The target is NifZ, a nitrogen fixation protein from Gammaproteobacteria, and the sequence used may cover just one domain. The site lies mostly on β-strands, with neighbouring loops, and mixes hydrophobic side chains with charged ones.

Target sequence: MDVFNARFPTGSEVRVVRNVRNDGSFSGKEKGDLLIEAGETGIVRSSGYFLQNQVIYEVFFPERNRIIGVRDTEVIDASLEWIPCLFRSLDKAYLTLALKMKGEIIAVKGDIVEVQRVYRDLETGKLDYEIEVAGHLVKLDSRALREIEAEPETAASL

The binder is a 125-residue nanobody, which starts as: QVQLVESGGGSVQAGGSLRLSCAASGRTSSILLMAWFRQAPGKERENVAVILWSTGRTYYAESVKGRFTISRDNAKNTVYLQMNSLKPEDTAVYYCAALEMRLGPSGGLNDFDYWGQGTQVTVSS

A model of the two together, with the target as the first chain:
Amino acid sequence: MDVFNARFPTGSEVRVVRNVRNDGSFSGKEKGDLLIEAGETGIVRSSGYFLQNQVIYEVFFPERNRIIGVRDTEVIDASLEWIPCLFRSLDKAYLTLALKMKGEIIAVKGDIVEVQRVYRDLETGKLDYEIEVAGHLVKLDSRALREIEAEPETAASL
Amino acid sequence: QVQLVESGGGSVQAGGSLRLSCAASGRTSSILLMAWFRQAPGKERENVAVILWSTGRTYYAESVKGRFTISRDNAKNTVYLQMNSLKPEDTAVYYCAALEMRLGPSGGLNDFDYWGQGTQVTVSS
């Protein structure tokens, strides 16, 4: 029997929403090594409580052939549309639309803004970015921001 | 405790087919999923296919998608791997494995709970 009120019972398919790195407890890899990439899916084997009643899932990831523990806050239902997180706090991005407040345009398409926070709804998978514009904090759907363009050859080298 | 016994391995020409079987016995009610693994000489063991015990949902390694099919016979507690369009690079020892349902974290173990002894598959060109 799994944790009472756990979002994902045994046998559920989940997707990790951020990179999972070895904290030193996974044998055969060095501390800090990437274990699972954001967007990868796995199958819940069990759930339990860890430190301060945090729900932890033990998940088998078939592609990586790994069984690792992930926090409840690190996973969403694998059937949800995967929306990758492109920006972190302090990243710069272009606006894809104009912004209005009280009938006045406060920013236009193509303006460069700085991301303050990132929000992901763990029930829907929706991703929002919070930016500051004209002294206001504005929360926008992830599609309202896009990467500042880089040279194609530079992007291919990563 | 679960015992796994593989059968059906052998030699075949490229383009041929083989069907592997894995009979599970013992306390099979605790099994979450069954999987096939393979290990070629000098290479790491890799997951080939997975089937969830209760639902029959399947997963496949990219290298075998469209060629291999994992299936389950509920009445016989047996899992099969149908291998079609075999290539020399499919040559390996094939292992059946089972992952057990657990209450709470396993304490750091990174491996499947039960393994068969393996069956050799050889694909000649």

Residues are numbered sequentially along each chain, not by an antibody scheme. Nothing here is measured: the structures are predicted, and every effect on binding is a computer model's judgement of the interface. Each step makes mutations in the parent sequence, the best nanobody so far, and is compared with it.

Step 1 is L99M/E100Y/D113E, all in CDR3. The nanobody's Leu99 lies against the target's Arg45, Phe60 and Ile67, while Glu100 forms a backbone hydrogen bond with Arg45 and Asp113 a salt bridge. The variant is predicted to bind far more weakly and is dropped. No reliable pose emerges. Changing several partners of Arg45 together may be too disruptive, but their effects cannot be separated.

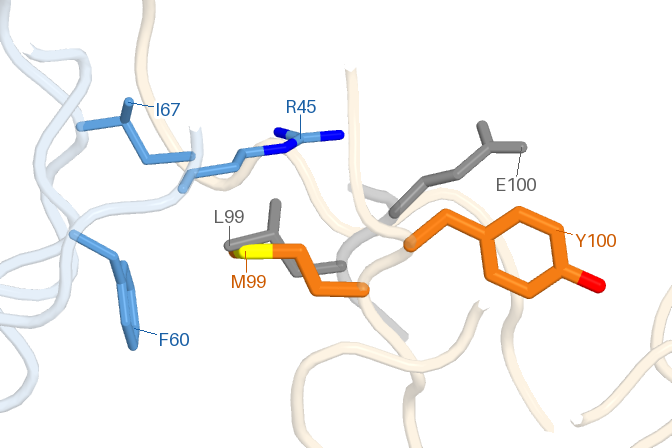
L99M and E100Y beside target Arg45, Phe60 and Ile67, with old side chains gray, new ones orange and target residues blue. The close-ups each come from a single predicted structure, whose polar contacts are dashed; only those that persist from model to model count as bonds in the text.

Step 2 makes R57S/M101T. Arg57 in CDR2 rests against the target's Glu13 in a salt bridge, and Met101 in CDR3 touches target Thr10. The modelled interface improves, and this becomes the parent sequence. Ser57 hydrogen-bonds to Glu13, and Thr101 still meets Thr10. The nanobody's Val50 gains contact with target Pro62 and its Pro105 with Glu58, though its Asn110 loses a hydrogen bond to Ser27. Shorter side chains may let the loops settle closer.

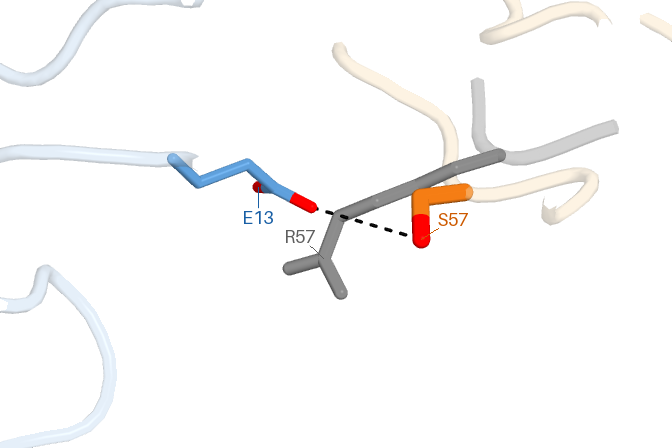
R57S beside target Glu13.

Step 3, L99F/L103T, alters Leu99, set against the target's Arg45, Phe60 and Ile67, and CDR3's Leu103, which touches target Met1. This is a much poorer predicted binder, so the parent sequence stays. The model cannot place it with confidence. A rigid ring may not fit where leucine does, though Thr103 could also contribute.

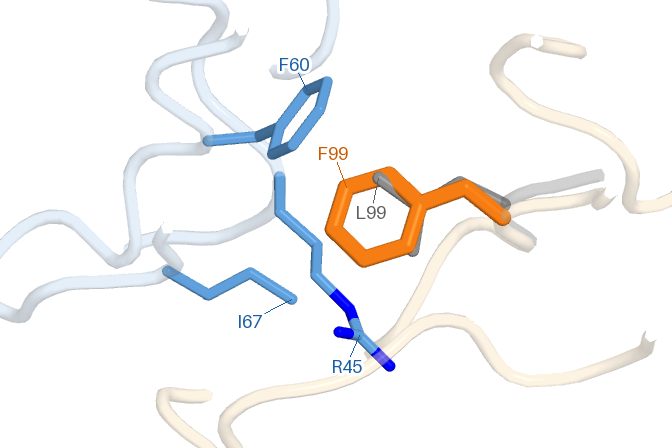
L99F with target Arg45, Phe60 and Ile67.

Step 4 pairs L99F/F112L, exchanging the side chains of two CDR3 residues that both contact the target's Phe60. The modelled interface deteriorates sharply, and neither mutation is kept. There is no dependable pose to inspect. The pair's overall composition is unchanged, which suggests that the placement of each shape matters more than total hydrophobicity.

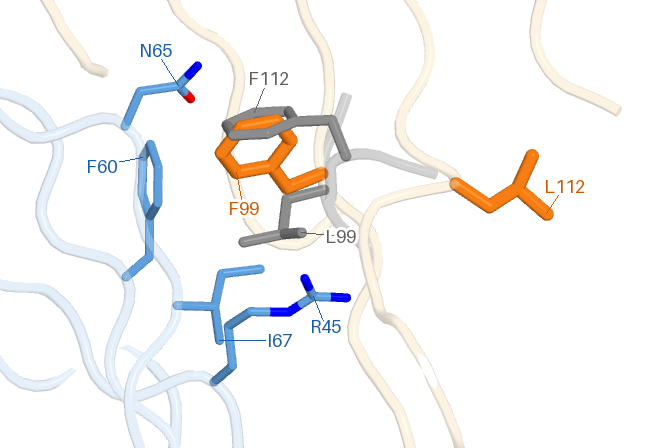
L99F and F112L among target Arg45, Phe60, Asn65 and Ile67.

In step 5, L32E/R102L, CDR1's Leu32 starts out against the target's Thr10 and Arg45, and CDR3's Arg102 lies on Arg45 despite their shared positive charge. Predicted binding is far weaker, and the pair is discarded. Both mutations look electrostatically sensible near an arginine, yet the pose becomes uncertain. Partly burying a carboxylate in place of leucine may cost more than the charges repay.

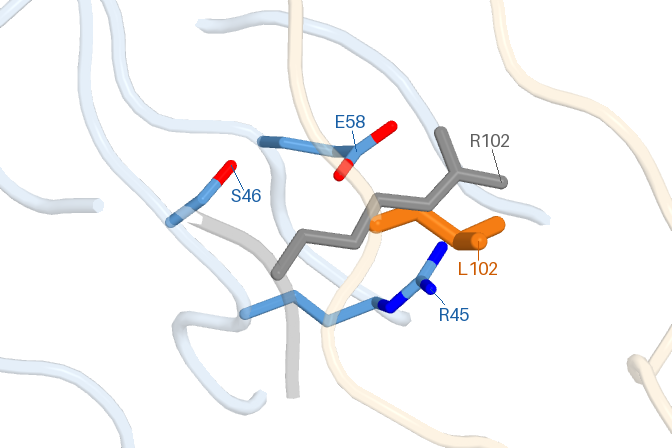
R102L near target Arg45, Ser46 and Glu58.

Step 6 tries T101M/R102K, at nanobody residues touching the target's Thr10 and Arg45 respectively. The result is a poorer predicted binder and is set aside. Met101 still touches Thr10, and Lys102 still places a positive charge against Arg45, so the contacts do not explain the decline.

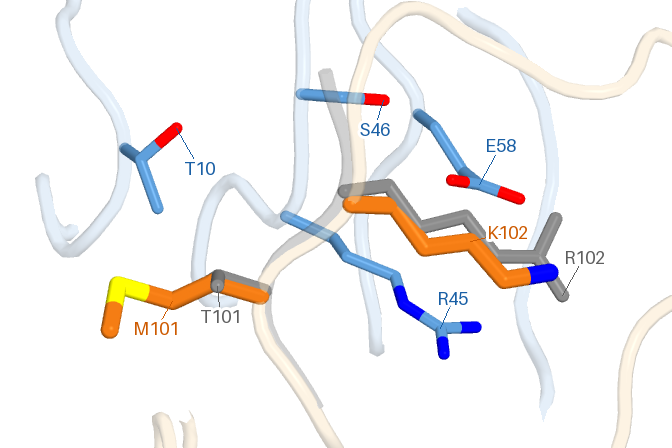
R102K and T101M with target Thr10, Arg45, Ser46 and Glu58.

Step 7 introduces L32F/L109I. Leu32 contacts the target's Thr10 and Arg45, whereas Leu109 in CDR3 has no consistent target partner. The variant is predicted to bind more weakly, leaving the parent sequence in place. Phe32 extends its reach to target Gly11, Ile43 and Val44, and Ile109 stays off the interface. Touching more is not necessarily fitting better: the ring may crowd the strands, or Ile109 may reshape its loop.

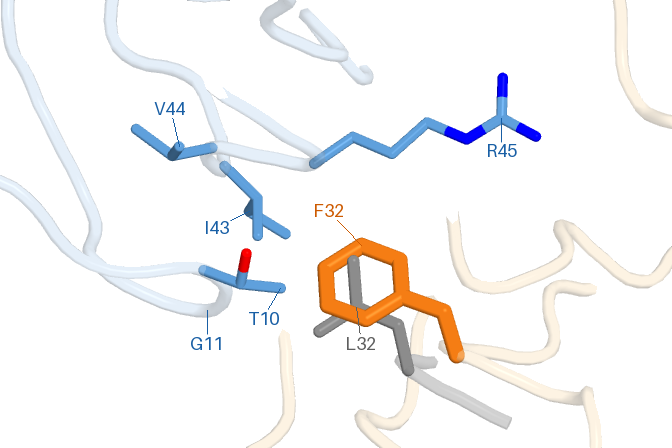
L32F with target Thr10, Gly11, Ile43, Val44 and Arg45.

Step 8 is L103R/F112Y, where Leu103 touches the target's Met1 and Phe112 its Phe60. The modelled interface deteriorates badly, and both mutations are dropped. No trustworthy pose remains. Each adds a polar group at a hydrophobic contact, where shedding water could be costly.

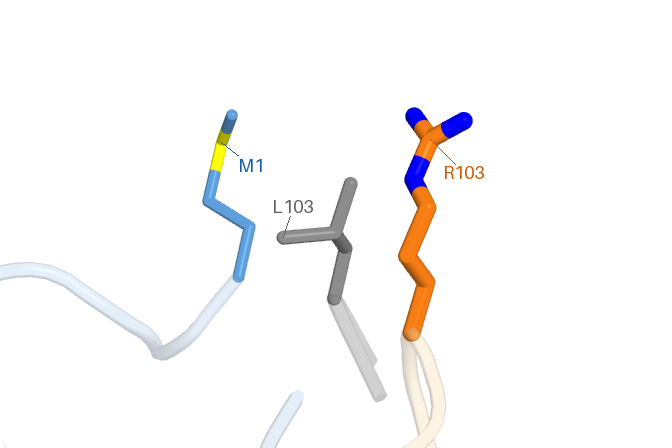
L103R beside target Met1.

Step 9 combines S57Y/L99F. Ser57 hydrogen-bonds to the target's Glu13, and Leu99 sits on its Arg45, Phe60 and Ile67. Predicted binding weakens greatly, so the parent sequence stands. Tyr57 keeps the hydrogen bond and also leans on Glu13, while Phe99 has the same partners as leucine. These contacts reveal no cause, but L99F has now fared poorly with three different companions, making it the likelier source.

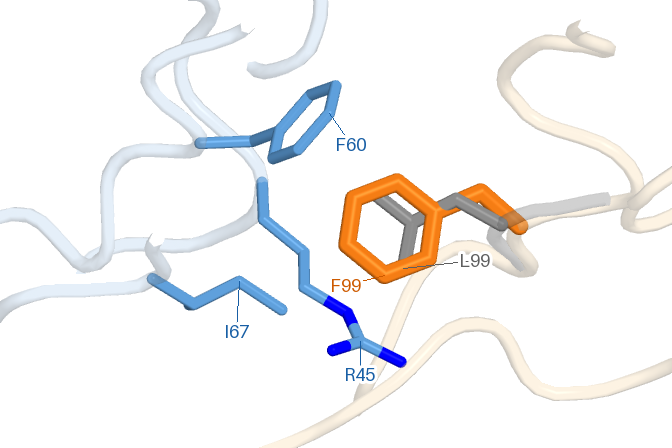
L99F against target Arg45, Phe60 and Ile67.

Step 10, R102L/L103A, replaces the arginine next to the target's Arg45 and the leucine on its Met1. This variant is a poorer predicted binder and is not kept. Leu102 contacts Arg45 without repulsion, and Ala103 forms a main-chain hydrogen bond with Met1. However, the nanobody's Pro105 loses touch with target Ser47 and Glu58, suggesting an unhelpful loop shift. That a pose survives with Leu102 also casts suspicion on L32E in step 5.

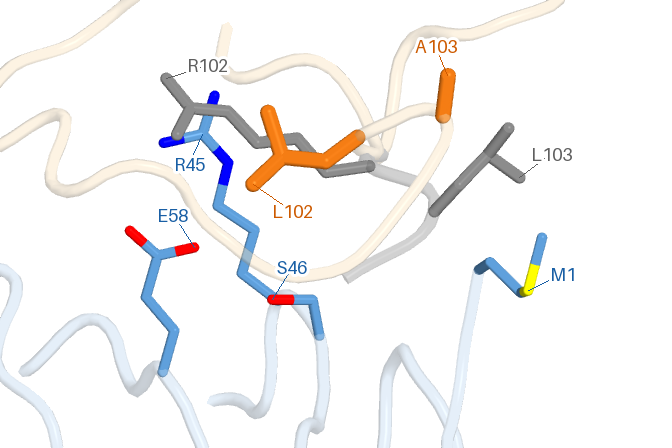
R102L and L103A with target Met1, Arg45, Ser46 and Glu58.

Step 11 makes L99I/N110Y, changing two CDR3 residues that contact the target's Ile67, with Leu99 also meeting Arg45 and Phe60. The nanobody is predicted to bind much more weakly, and the pair is abandoned. Its placement is unresolved. Isoleucine branches closer to the backbone than leucine and tyrosine far outsizes asparagine, so either could spoil the fit.

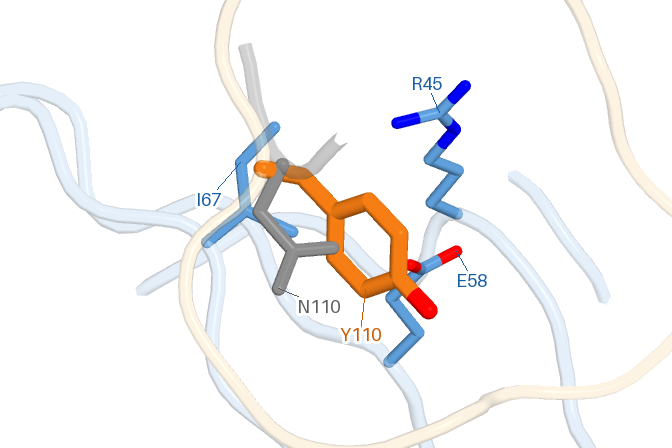
N110Y near target Arg45, Glu58 and Ile67.

Step 12 is T101K/L103P/N110Q, at CDR3 residues touching the target's Thr10, Met1 and Ile67 respectively. The variant is predicted to bind more tightly and becomes the parent sequence. Lys101 only grazes Thr10, Pro103 makes a main-chain hydrogen bond with target Asp2, and Gln110 keeps Ile67 while hydrogen-bonding to target Arg45. Glutamine's extra reach and proline's stiffening of the loop are plausible contributors, though neither is tested alone.

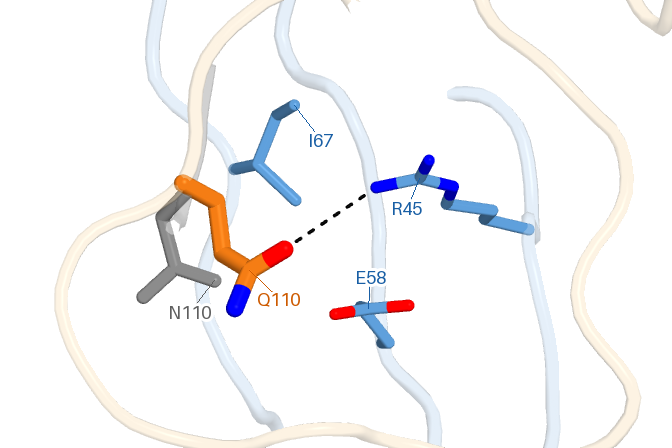
N110Q near target Arg45, Glu58 and Ile67.

Step 13 brings L33W/S57N/G104F. Leu33 in CDR1 rests on the target's Ile43 and Phe60, Ser57 hydrogen-bonds to its Glu13, and Gly104 in CDR3 makes a backbone hydrogen bond with its Ser46. This is a far poorer predicted binder, and all three are discarded. The model settles on no clear pose. Tryptophan may be too large for the space over Ile43 and Phe60, but the other mutations could share responsibility.

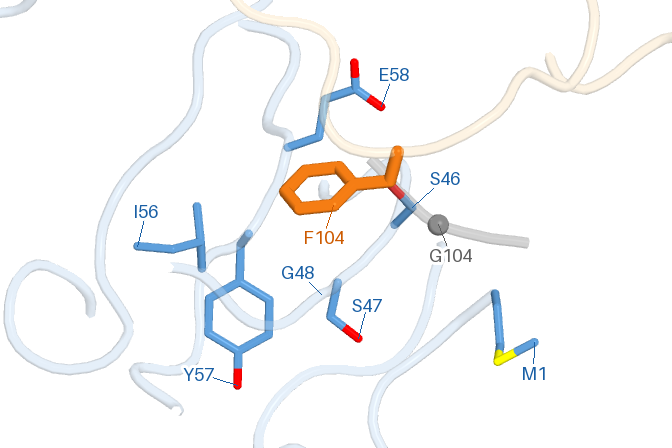
G104F with target Met1, Ser46, Ser47, Gly48, Ile56, Tyr57 and Glu58.

Step 14 tries V50M/K101Q. Val50 in CDR2 contacts the target's Phe60 and Pro62, and Lys101 brushes its Thr10. The modelled interface deteriorates, so the parent sequence is retained. Met50 trades Pro62 for target Ile43, Gln101 rests on Thr10, and the nanobody's Gln110 loses its hydrogen bond to Arg45. The longer methionine may nudge the nanobody out of position.

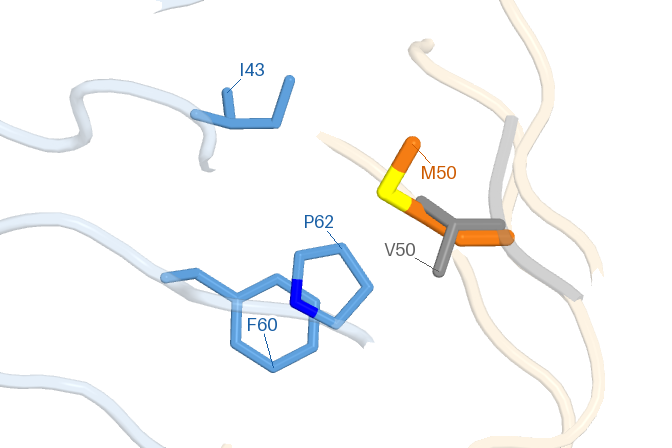
V50M with target Ile43, Phe60 and Pro62.

Step 15, V50T/G104R, changes the valine on the target's Phe60 and Pro62 and the glycine whose backbone bonds to its Ser46. The result is a better predicted binder and is adopted as the parent sequence. Thr50 only skims Phe60 and Pro62, and Arg104 lightly touches target Ser46 and Ser47. Elsewhere in the nanobody, Leu32 moves from target Thr10 to Ile43, Lys101 settles on Thr10, and Ser106 gains a backbone hydrogen bond to target Glu58. The benefit therefore seems indirect, arising from how the loops sit.

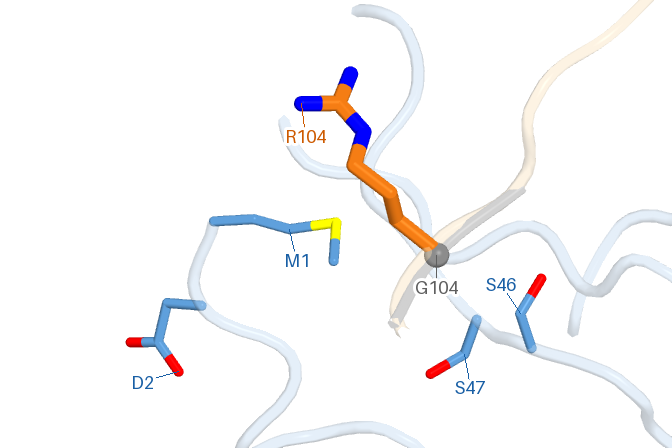
G104R near target Met1, Asp2, Ser46 and Ser47.

Step 16 makes L33F/T50I. Leu33 lies on the target's Ile43 and Phe60, and Thr50 is in faint contact with its Phe60 and Pro62. Predicted binding falls steeply, and the parent sequence is unchanged. No convincing pose is found. Both side chains grow beside Phe60, so crowding is a reasonable inference, consistent with steps 13 and 14.

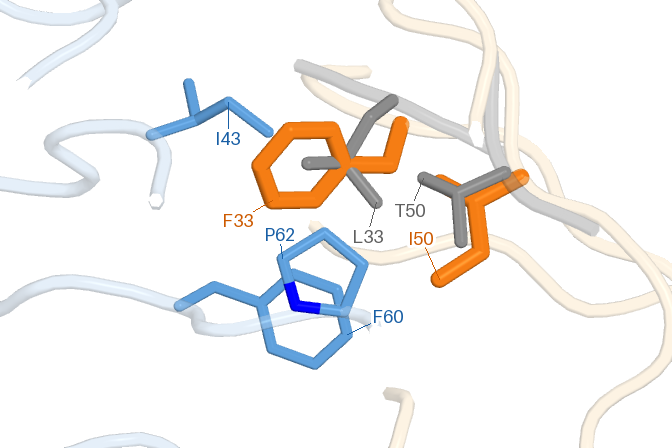
L33F and T50I with target Ile43, Phe60 and Pro62.

The best design is the one from step 15, carrying V50T/R57S/M101K/L103P/G104R/N110Q relative to the start. It is predicted to bind far more tightly than the starting nanobody, and its interface is modelled with confidence.

Final sequence: QVQLVESGGGSVQAGGSLRLSCAASGRTSSILLMAWFRQAPGKERENVATILWSTGSTYYAESVKGRFTISRDNAKNTVYLQMNSLKPEDTAVYYCAALEKRPRPSGGLQDFDYWGQGTQVTVSS

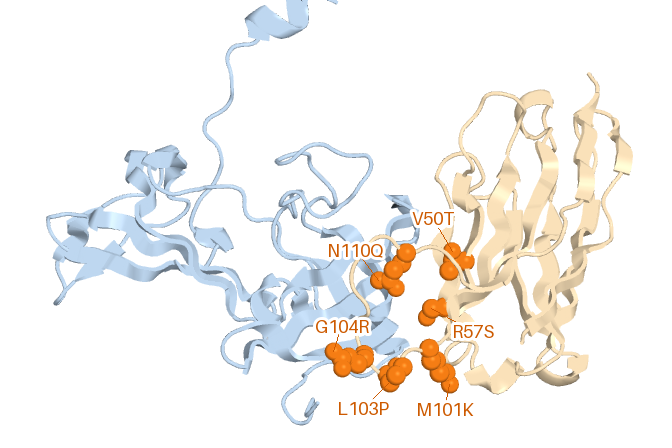
The final complex, with the target pale blue, the binder pale orange and side chains that differ from the start as orange spheres.

The predictions favor moderately sized hydrophobic side chains over the target's Ile43, Phe60 and Ile67, supplied by the nanobody's Leu32, Leu33, Leu99 and Phe112. Every variant altering one of these is a poorer predicted binder, although other mutations always come along. Around this patch, they favor polar partners. Target Glu13 takes hydrogen bonds from the nanobody's Ser57 and Tyr59. Target Arg45 is held by Asp113's salt bridge, Glu100's backbone and Gln110, which joins the backbone of Ser106 in bonding to target Glu58.

Positions 101, 103 and 104 of the nanobody accept quite different side chains, with lysine, proline and arginine in the best combination, while position 50 appears to suit something small. The predictions argue against aromatic rings at 32, 33 or 99, extra bulk at 50, polar groups on the hydrophobic patch, and replacing Arg102 merely because its charge matches that of the target's Arg45.